# Fitting a nanobody to the helical face of YbeY

This site on the bacterial endoribonuclease YbeY poses a problem of mixed chemistry. Aromatic and aliphatic side chains lie between acidic patches, with a cluster of histidines alongside, so a binder has to cover greasy surface while accommodating the polar groups around it.

The target sequence: MSDNTFSLSSTIAHYPTFPYREMKDAILGKKYELSVAFVGTARAQKLNVAYRQKTYVPNVLSFPLDDAHGEIYLCPEIAYPEAKDFNLTKDGYIAFLFIHGLLHLKGHDHGATMEALEQRYMKRFNIA

The starting nanobody (VHH): EVQLVESGGGLVQAGGSLRLSCVASGIDISDNYMAWYRQPPGNERDWVATIFGSLTGYADSVKGRFTVSRDNAKNTLYLQMNSLEPEDTATYYCWDRDNNIWGQGTLVTVSS

Structure prediction before any mutation:
């Protein structure tokens, strides 16, 4: 198992505890190199402006660097209020956003297949 | 031009059903955080339903009666409204949070 295939960092004080590496390995494979960062609203917005030319504050961003390397940015501050809209816990919604981001990096387009995989992994990792 | 256009409103008797459509043009809504809101006459807009990826959520007043869905091939958001009540009378708006764009609305009138 490669020591360099998963990193997790945070510029914010608190973020949910989940088996992020296990989730990444299940969806992208052990050899895929993923960097995950938890960020505040200002940094999330700057990334969205810089890379997508959008000004809203995103809850998650996924950037494929190449076929085997990618980045995911998560913003709990914007995401947490959204969780109640879906009858999820705040932490459960962060885990959903991470799965959503992983499936994007895997190359899925939005549609019935990606939605089915989202729910399958939510169930597999016991996320509520 | 970027816009959302709602349709499918009209007059319906209590207990009836309607399906609203929100067609997006100039943007792709397939990965967007989308919602339905409604504005009863003389009142503020109230949240109705939200969809993002495989997740859907509903206001307590519509749970079990309304279903939000999306057809990505048609770039269209739907709201299926069943067991309609007079209190559901409102102008219904679709909202794309990612682009902060609202449609012009479609009027639903539920008569007793």
């Amino acid at each position: 198992m490669s020591d360099n295939t998963f990193s997790l960092s945070s510029t914010i004080a608190h973020y949910p505890t989940f088996p992020y590496r296990e989730m990444k390995d299940a969806i992208l494979g052990k050899k895929y190199e993923l960097s995950v960062a938890f960020v505040g609203t200002a940094r999330a917005q700057k990334l969205n402006v810089a890379y997508r030319q959008k000004t809203y504050v995103p809850n998650v961003l996924s950037f494929p660097l190449d076929d085997a390397h990618g980045e995911i940015y998560l913003c709990p501050e914007i995401a947490y209020p959204e969780a109640k809209d879906f009858n999820l816990t705040k932490d459960g919604y962060i885990a959903f956003l991470f799965i959503h981001g992983l499936l994007h990096l895997k190359g899925h387009d939005h549609g019935a297949t990606m939605e089915a995989l989202e729910q399958r992994y939510m169930k597999r990792f016991n996320i509520a | 031009e970027v816009q959302l256009v709602e349709s499918g409103g009209g007059l319906v008797q209590a207990g009836g059903s309607l399906r609203l459509s929100c067609v997006a043009s100039g943007i792709d809504i397939s990965d967007n955080y989308m919602a339905w809101y409604r504005q009863p006459p003389g009142n503020e807009r109230d949240w109705v339903a939200t969809i993002f990826g495989s997740l859907t959520g509903y206001a307590d007043s519509v749970k079990g009666r309304f279903t939000v869905s999306r057809d990505n091939a048609k770039n269209t958001l739907y709201l299926q409204m069943n067991s309609l009540e007079p209190e559901d009378t409102a102008t219904y708006y679709c909202w794309d949070r990612d682009n902060n764009i609202w449609g012009q609305g479609t009027l639903v009138t539920v008569s007793s």

Numbering runs sequentially along each chain, without an antibody scheme. Every structure and binding effect here is an in silico prediction, with nothing measured.

At the start, the binder's CDR2 sets F52 and L55 against the target's hydrophobic patch around F86 and F96. Binder D31 in CDR1 meets the histidines, and R97 in CDR3 pairs with target E82. Each variant is built on the running best and compared with it.

## S30Y and G57Y

This variant scores below the starting design. In CDR1, Y30 gives up the serine's contact with target H110 to reach H100, M114 and E115 and hydrogen bond to E118. In CDR2, Y57 lies against target D85 and F86, which glycine only grazed. Meanwhile binder D31 loses H110 and framework W47 loses target D85, so the added bulk may displace useful contacts.

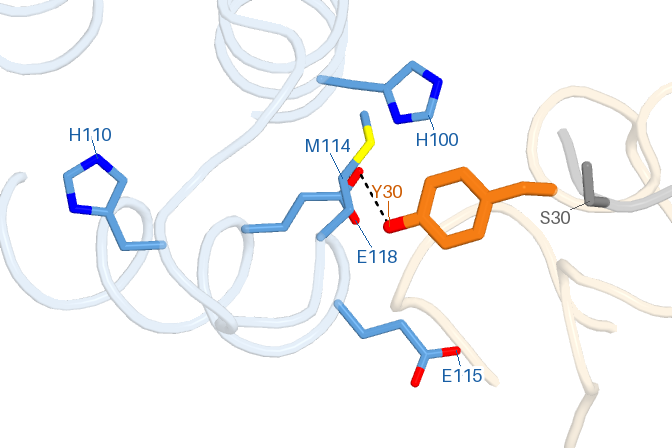
S30Y with target H100, H110, M114, E115 and E118; in the close-ups, old side chains are gray, new ones orange and target residues blue. Here and below, any dashes link polar atoms that lie close in one sampled model; a bond that most other predictions lack is treated as absent in the text.

## G53A and R97K

The predicted effect is positive, and this pair becomes the running best. A53 in CDR2 rests on target F96, where glycine only skimmed H100, E115 and E118. K97 keeps the salt bridge to target E82. Binder D98 and N99 lose hydrogen bonds to target Y56 and K54, respectively. A methyl group filling a hydrophobic gap could explain the gain, though neither substitution is tested alone.

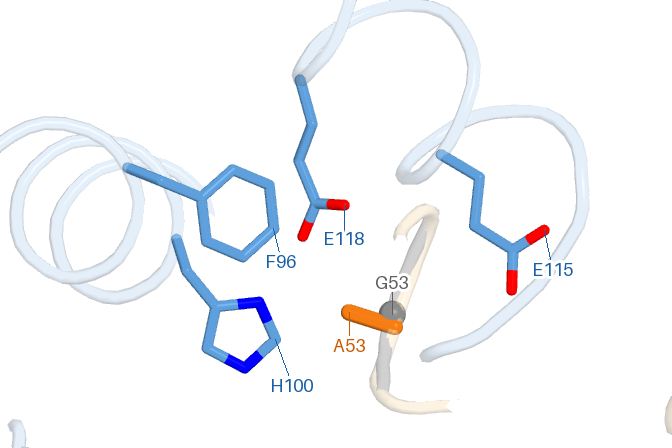
G53A with target F96, H100, E115 and E118.

## G57Y and K97Y

Together these underperform badly in silico. The variant has no reliable modelled pose, so its contacts cannot be read. Tyrosine cannot replace the lysine's salt bridge to target E82, and a ring at binder position 57 may again crowd the interface.

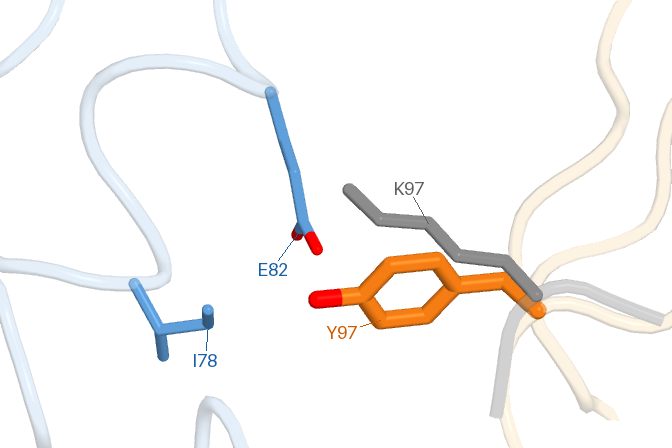
K97Y laid onto the earlier design's pose, with target I78 and E82.

## F52Y and S54I

The variant scores below the running best. Y52 retains most of the phenylalanine's hydrophobic contacts, exchanges target H100 for Y93 and hydrogen bonds to N59. I54 in CDR2 still touches target E115, E118 and Q119 and adds F96, but the serine's hydrogen bonds to E118 and Q119 disappear. Extra nonpolar contact may be a poor trade for those bonds.

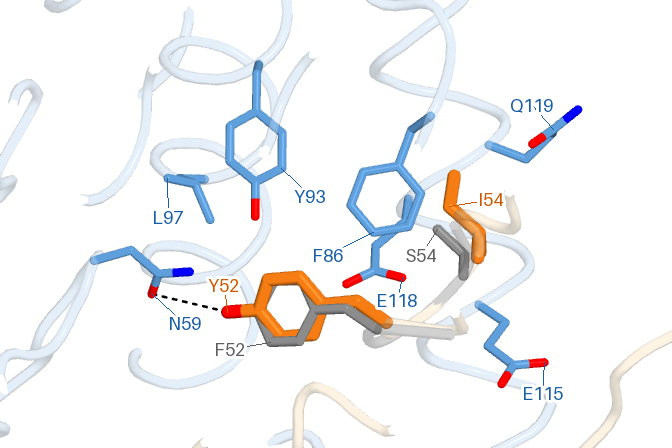
F52Y and S54I with target N59, F86, Y93, L97, E115, E118 and Q119.

## Y33Q and D98N

This pair outperforms the running best in silico and replaces it. In CDR1, Y33 lay against target E82 and F86 and hydrogen bonded to D85. Q33 instead bonds to E82, while binder T50 picks up a bond to D85. In CDR3, N98 stays against target Y56, joined by binder N99. Shedding a negative charge near an acidic surface may help, as may the smaller residue at 33.

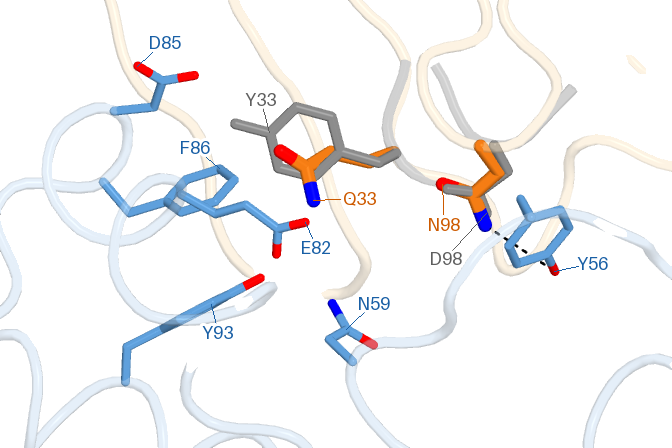
Y33Q and D98N with target Y56, N59, E82, D85, F86 and Y93.

## F52D and N98D

Here the predicted effect is strongly negative. D52 keeps target F86 and hydrogen bonds to Y93, but abandons F96, L97 and H100. D98 still touches target Y56, while binder T50 loses D85. The likeliest cost is putting a carboxylate where a ring covered hydrophobic surface, although restoring the charge at 98 may contribute.

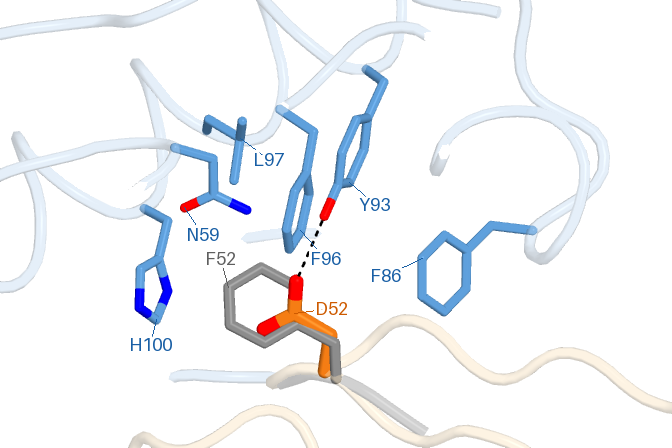
F52D with target N59, F86, Y93, F96, L97 and H100.

## I51H and S54W

These substitutions score far below the running best. I51 in CDR2 only brushed target F86, and histidine makes no stable contact. W54 spreads over target F96, E115, E118, Q119 and M122 without any of the serine's hydrogen bonds. As with isoleucine, broader contact does not appear to compensate.

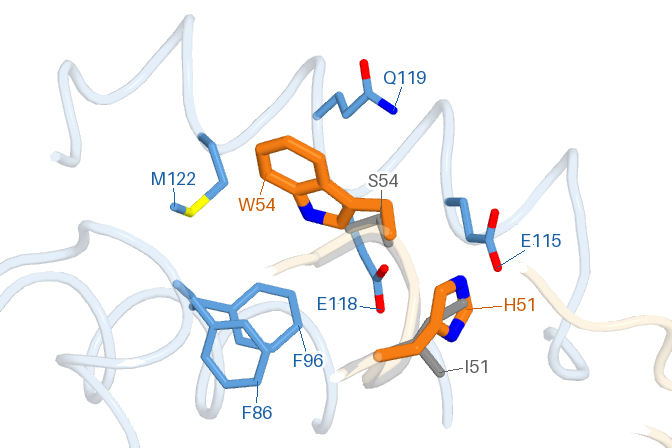
S54W and I51H with target F86, F96, E115, E118, Q119 and M122.

## S54E and L55Q

The variant underperforms by a wide margin in silico. E54 loses the serine's hydrogen bonds and brings a negative charge close to target E118. Q55 keeps target F86, L88 and F96 but loses Y93, and puts an amide where leucine matched nonpolar neighbours. Both repulsion and the burial of a polar group are plausible penalties.

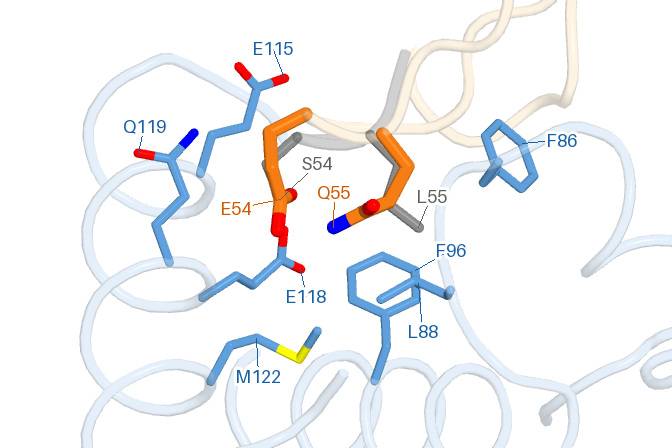
S54E and L55Q with target F86, L88, F96, E115, E118, Q119 and M122.

## N32D and I51V

The predicted effect is neutral, and the running best stays. In CDR1, N32 barely reached target Y56, and D32 has no steady partner. V51 grazes target F86 just as isoleucine did. Binder T50 loses its contact and hydrogen bond with target D85, which suggests that this interaction is not decisive by itself.

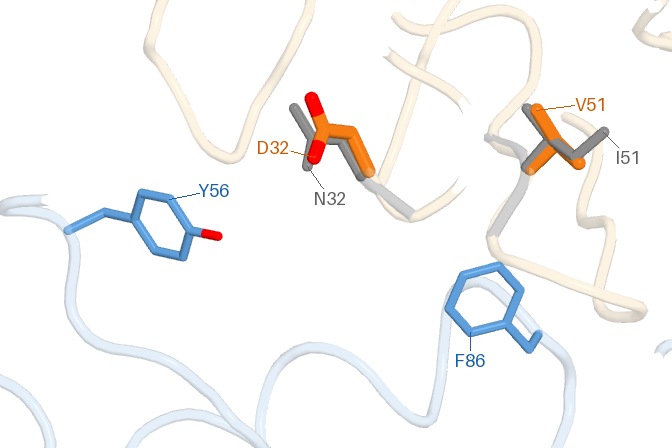
I51V and N32D with target Y56 and F86.

## S54E and N98Y

This combination scores well below the running best, a large drop. E54 now hydrogen bonds to target Q119 and touches F96, but again sits near the like charge of E118 without bonding to it. Y98 contacts target Y56, as asparagine did. Two poor results with different partners cast suspicion on the glutamate.

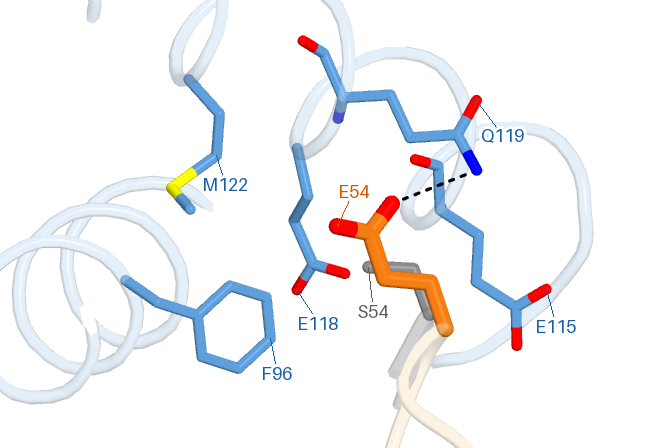
S54E with target F96, E115, E118, Q119 and M122.

## I51L and G57I

The predicted effect is large and negative. L51 loses the faint contact with target F86, while I57 presses against D85, F86 and N87. Binder K97 gains a salt bridge to target D85, but framework W47 loses that residue, as it did with S30Y and G57Y. Every variant that enlarges G57 fares worse, perhaps because the loop needs glycine's small size or flexibility.

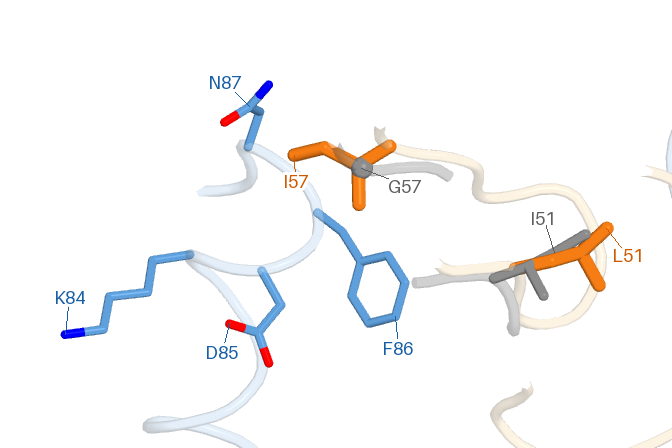
G57I and I51L with target K84, D85, F86 and N87.

## N32F and L55D

In silico, this pair underperforms severely. No trustworthy pose emerges, so any explanation rests on the earlier structure. There, binder L55 nestles among target F86, L88, Y93 and F96, an unwelcoming place for aspartate. The part played by F32, which replaces a marginal contact with target Y56, is unknown.

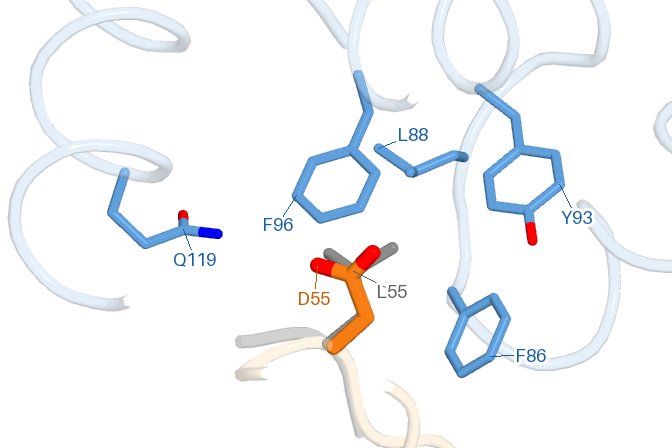
L55D laid onto the earlier design's pose, with target F86, L88, Y93, F96 and Q119.

## F52N and Y58K

The variant scores far below the running best. Like aspartate, N52 keeps target F86 and bonds to Y93 while losing F96, L97 and H100. In CDR2, K58 drops the tyrosine's slight contact with target D85. Since asparagine is neutral, the shared problem at 52 is probably lost hydrophobic coverage more than charge.

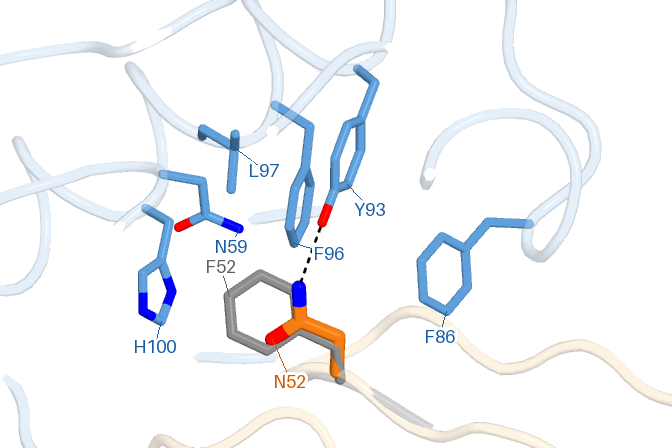
F52N with target N59, F86, Y93, F96, L97 and H100.

## F52Y and S54Q

The predicted effect is sharply negative. Y52 again stays on the hydrophobic patch and bonds to target N59. Q54 touches target E115, E118 and Q119 but, although polar, reproduces none of the serine's hydrogen bonds. Their geometry seems to require a short side chain. Tyrosine at 52 only ever appears with a substitution at 54, so its own effect is unresolved.

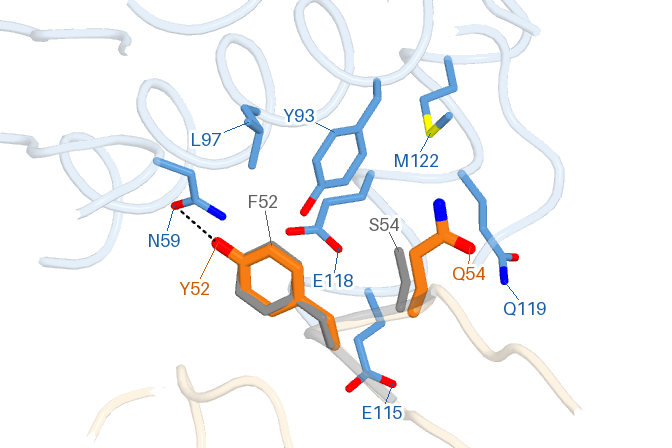
F52Y and S54Q with target N59, Y93, L97, E115, E118, Q119 and M122.

## D31L and N98D

This variant underperforms the running best in silico. L31 still touches target H110 but cannot make the aspartate's hydrogen bonds to H100, H104 and H110. D98 remains on target Y56, and binder R70 gains a salt bridge to target E115. Losing the histidine bonds is a reasonable explanation, with the restored charge at 98 as another candidate.

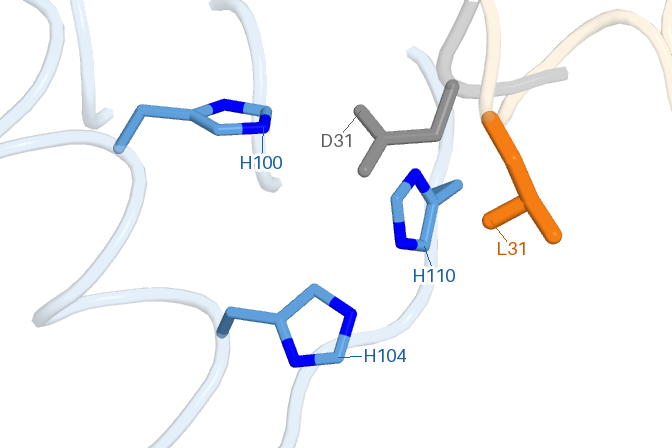
D31L with target H100, H104 and H110.

## N32H and Q33V

The pair scores above the running best and takes its place. H32 lies against target Y56 and hydrogen bonds to it, where asparagine scarcely made contact. V33 gives up the glutamine's bond to target E82 and only brushes N59, E82 and Y93. The new histidine interaction is the visible gain, but valine could also help by shaping the loop.

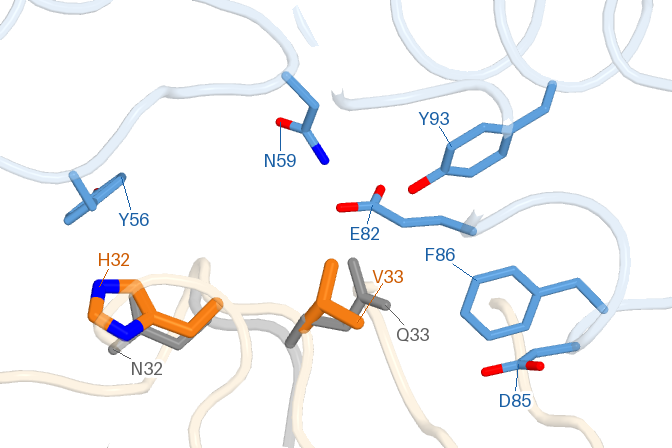
Q33V and N32H with target Y56, N59, E82, D85, F86 and Y93.

## T56Y and Y58R

The variant scores level with the running best and is not carried forward. In CDR2, the binder's new Y56 grazes target D85 and F86 as threonine did, and R58 has no lasting contact. Both positions appear peripheral. This tolerance of a positive charge at 58 also points toward F52N as the main cost when it was paired with Y58K.

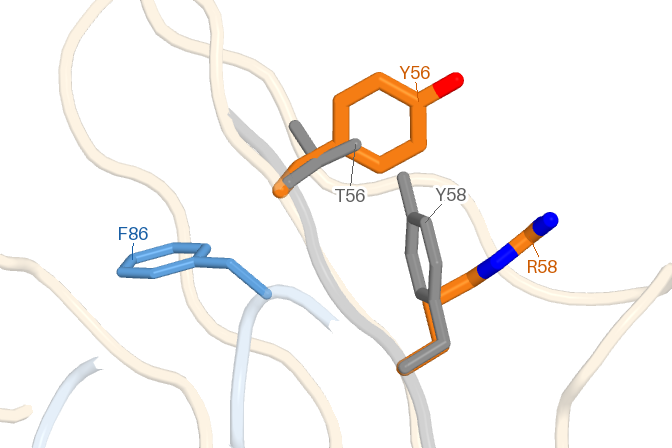
T56Y and Y58R with target F86.

## The resulting design and what YbeY favors

The overall best carries N32H, Y33V, G53A, R97K and D98N. It scores far above the start, with a confidently predicted interface.

Its sequence: EVQLVESGGGLVQAGGSLRLSCVASGIDISDHVMAWYRQPPGNERDWVATIFASLTGYADSVKGRFTVSRDNAKNTLYLQMNSLEPEDTATYYCWDKNNNIWGQGTLVTVSS

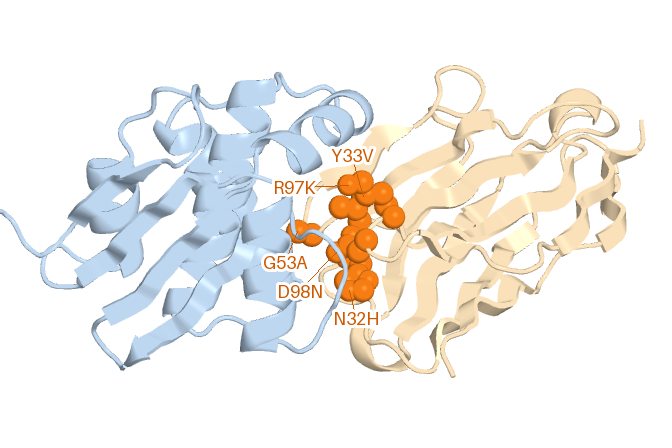
The whole final complex, with the target pale blue, the binder pale orange and side chains that differ from the start shown as orange spheres.

The predictions favor a hydrophobic CDR2 core: an aromatic ring at binder position 52, alanine at 53 and leucine at 55, together covering target F86, L88, Y93, F96 and L97. Around it they favor well-placed polar groups. Binder S54 bonds to target E118 and Q119, D31 to the histidines, and H32 to Y56, while K97 pairs with E82. The best design also has a compact residue at 33 and a neutral one at 98, whereas 56 and 58 appear tolerant.

Because substitutions come in pairs, these preferences are inferences. The predictions argue against small polar or charged residues at binder positions 52 and 55, anything larger than serine at 54, bulk at 57, and removing the charges at 31 and 97.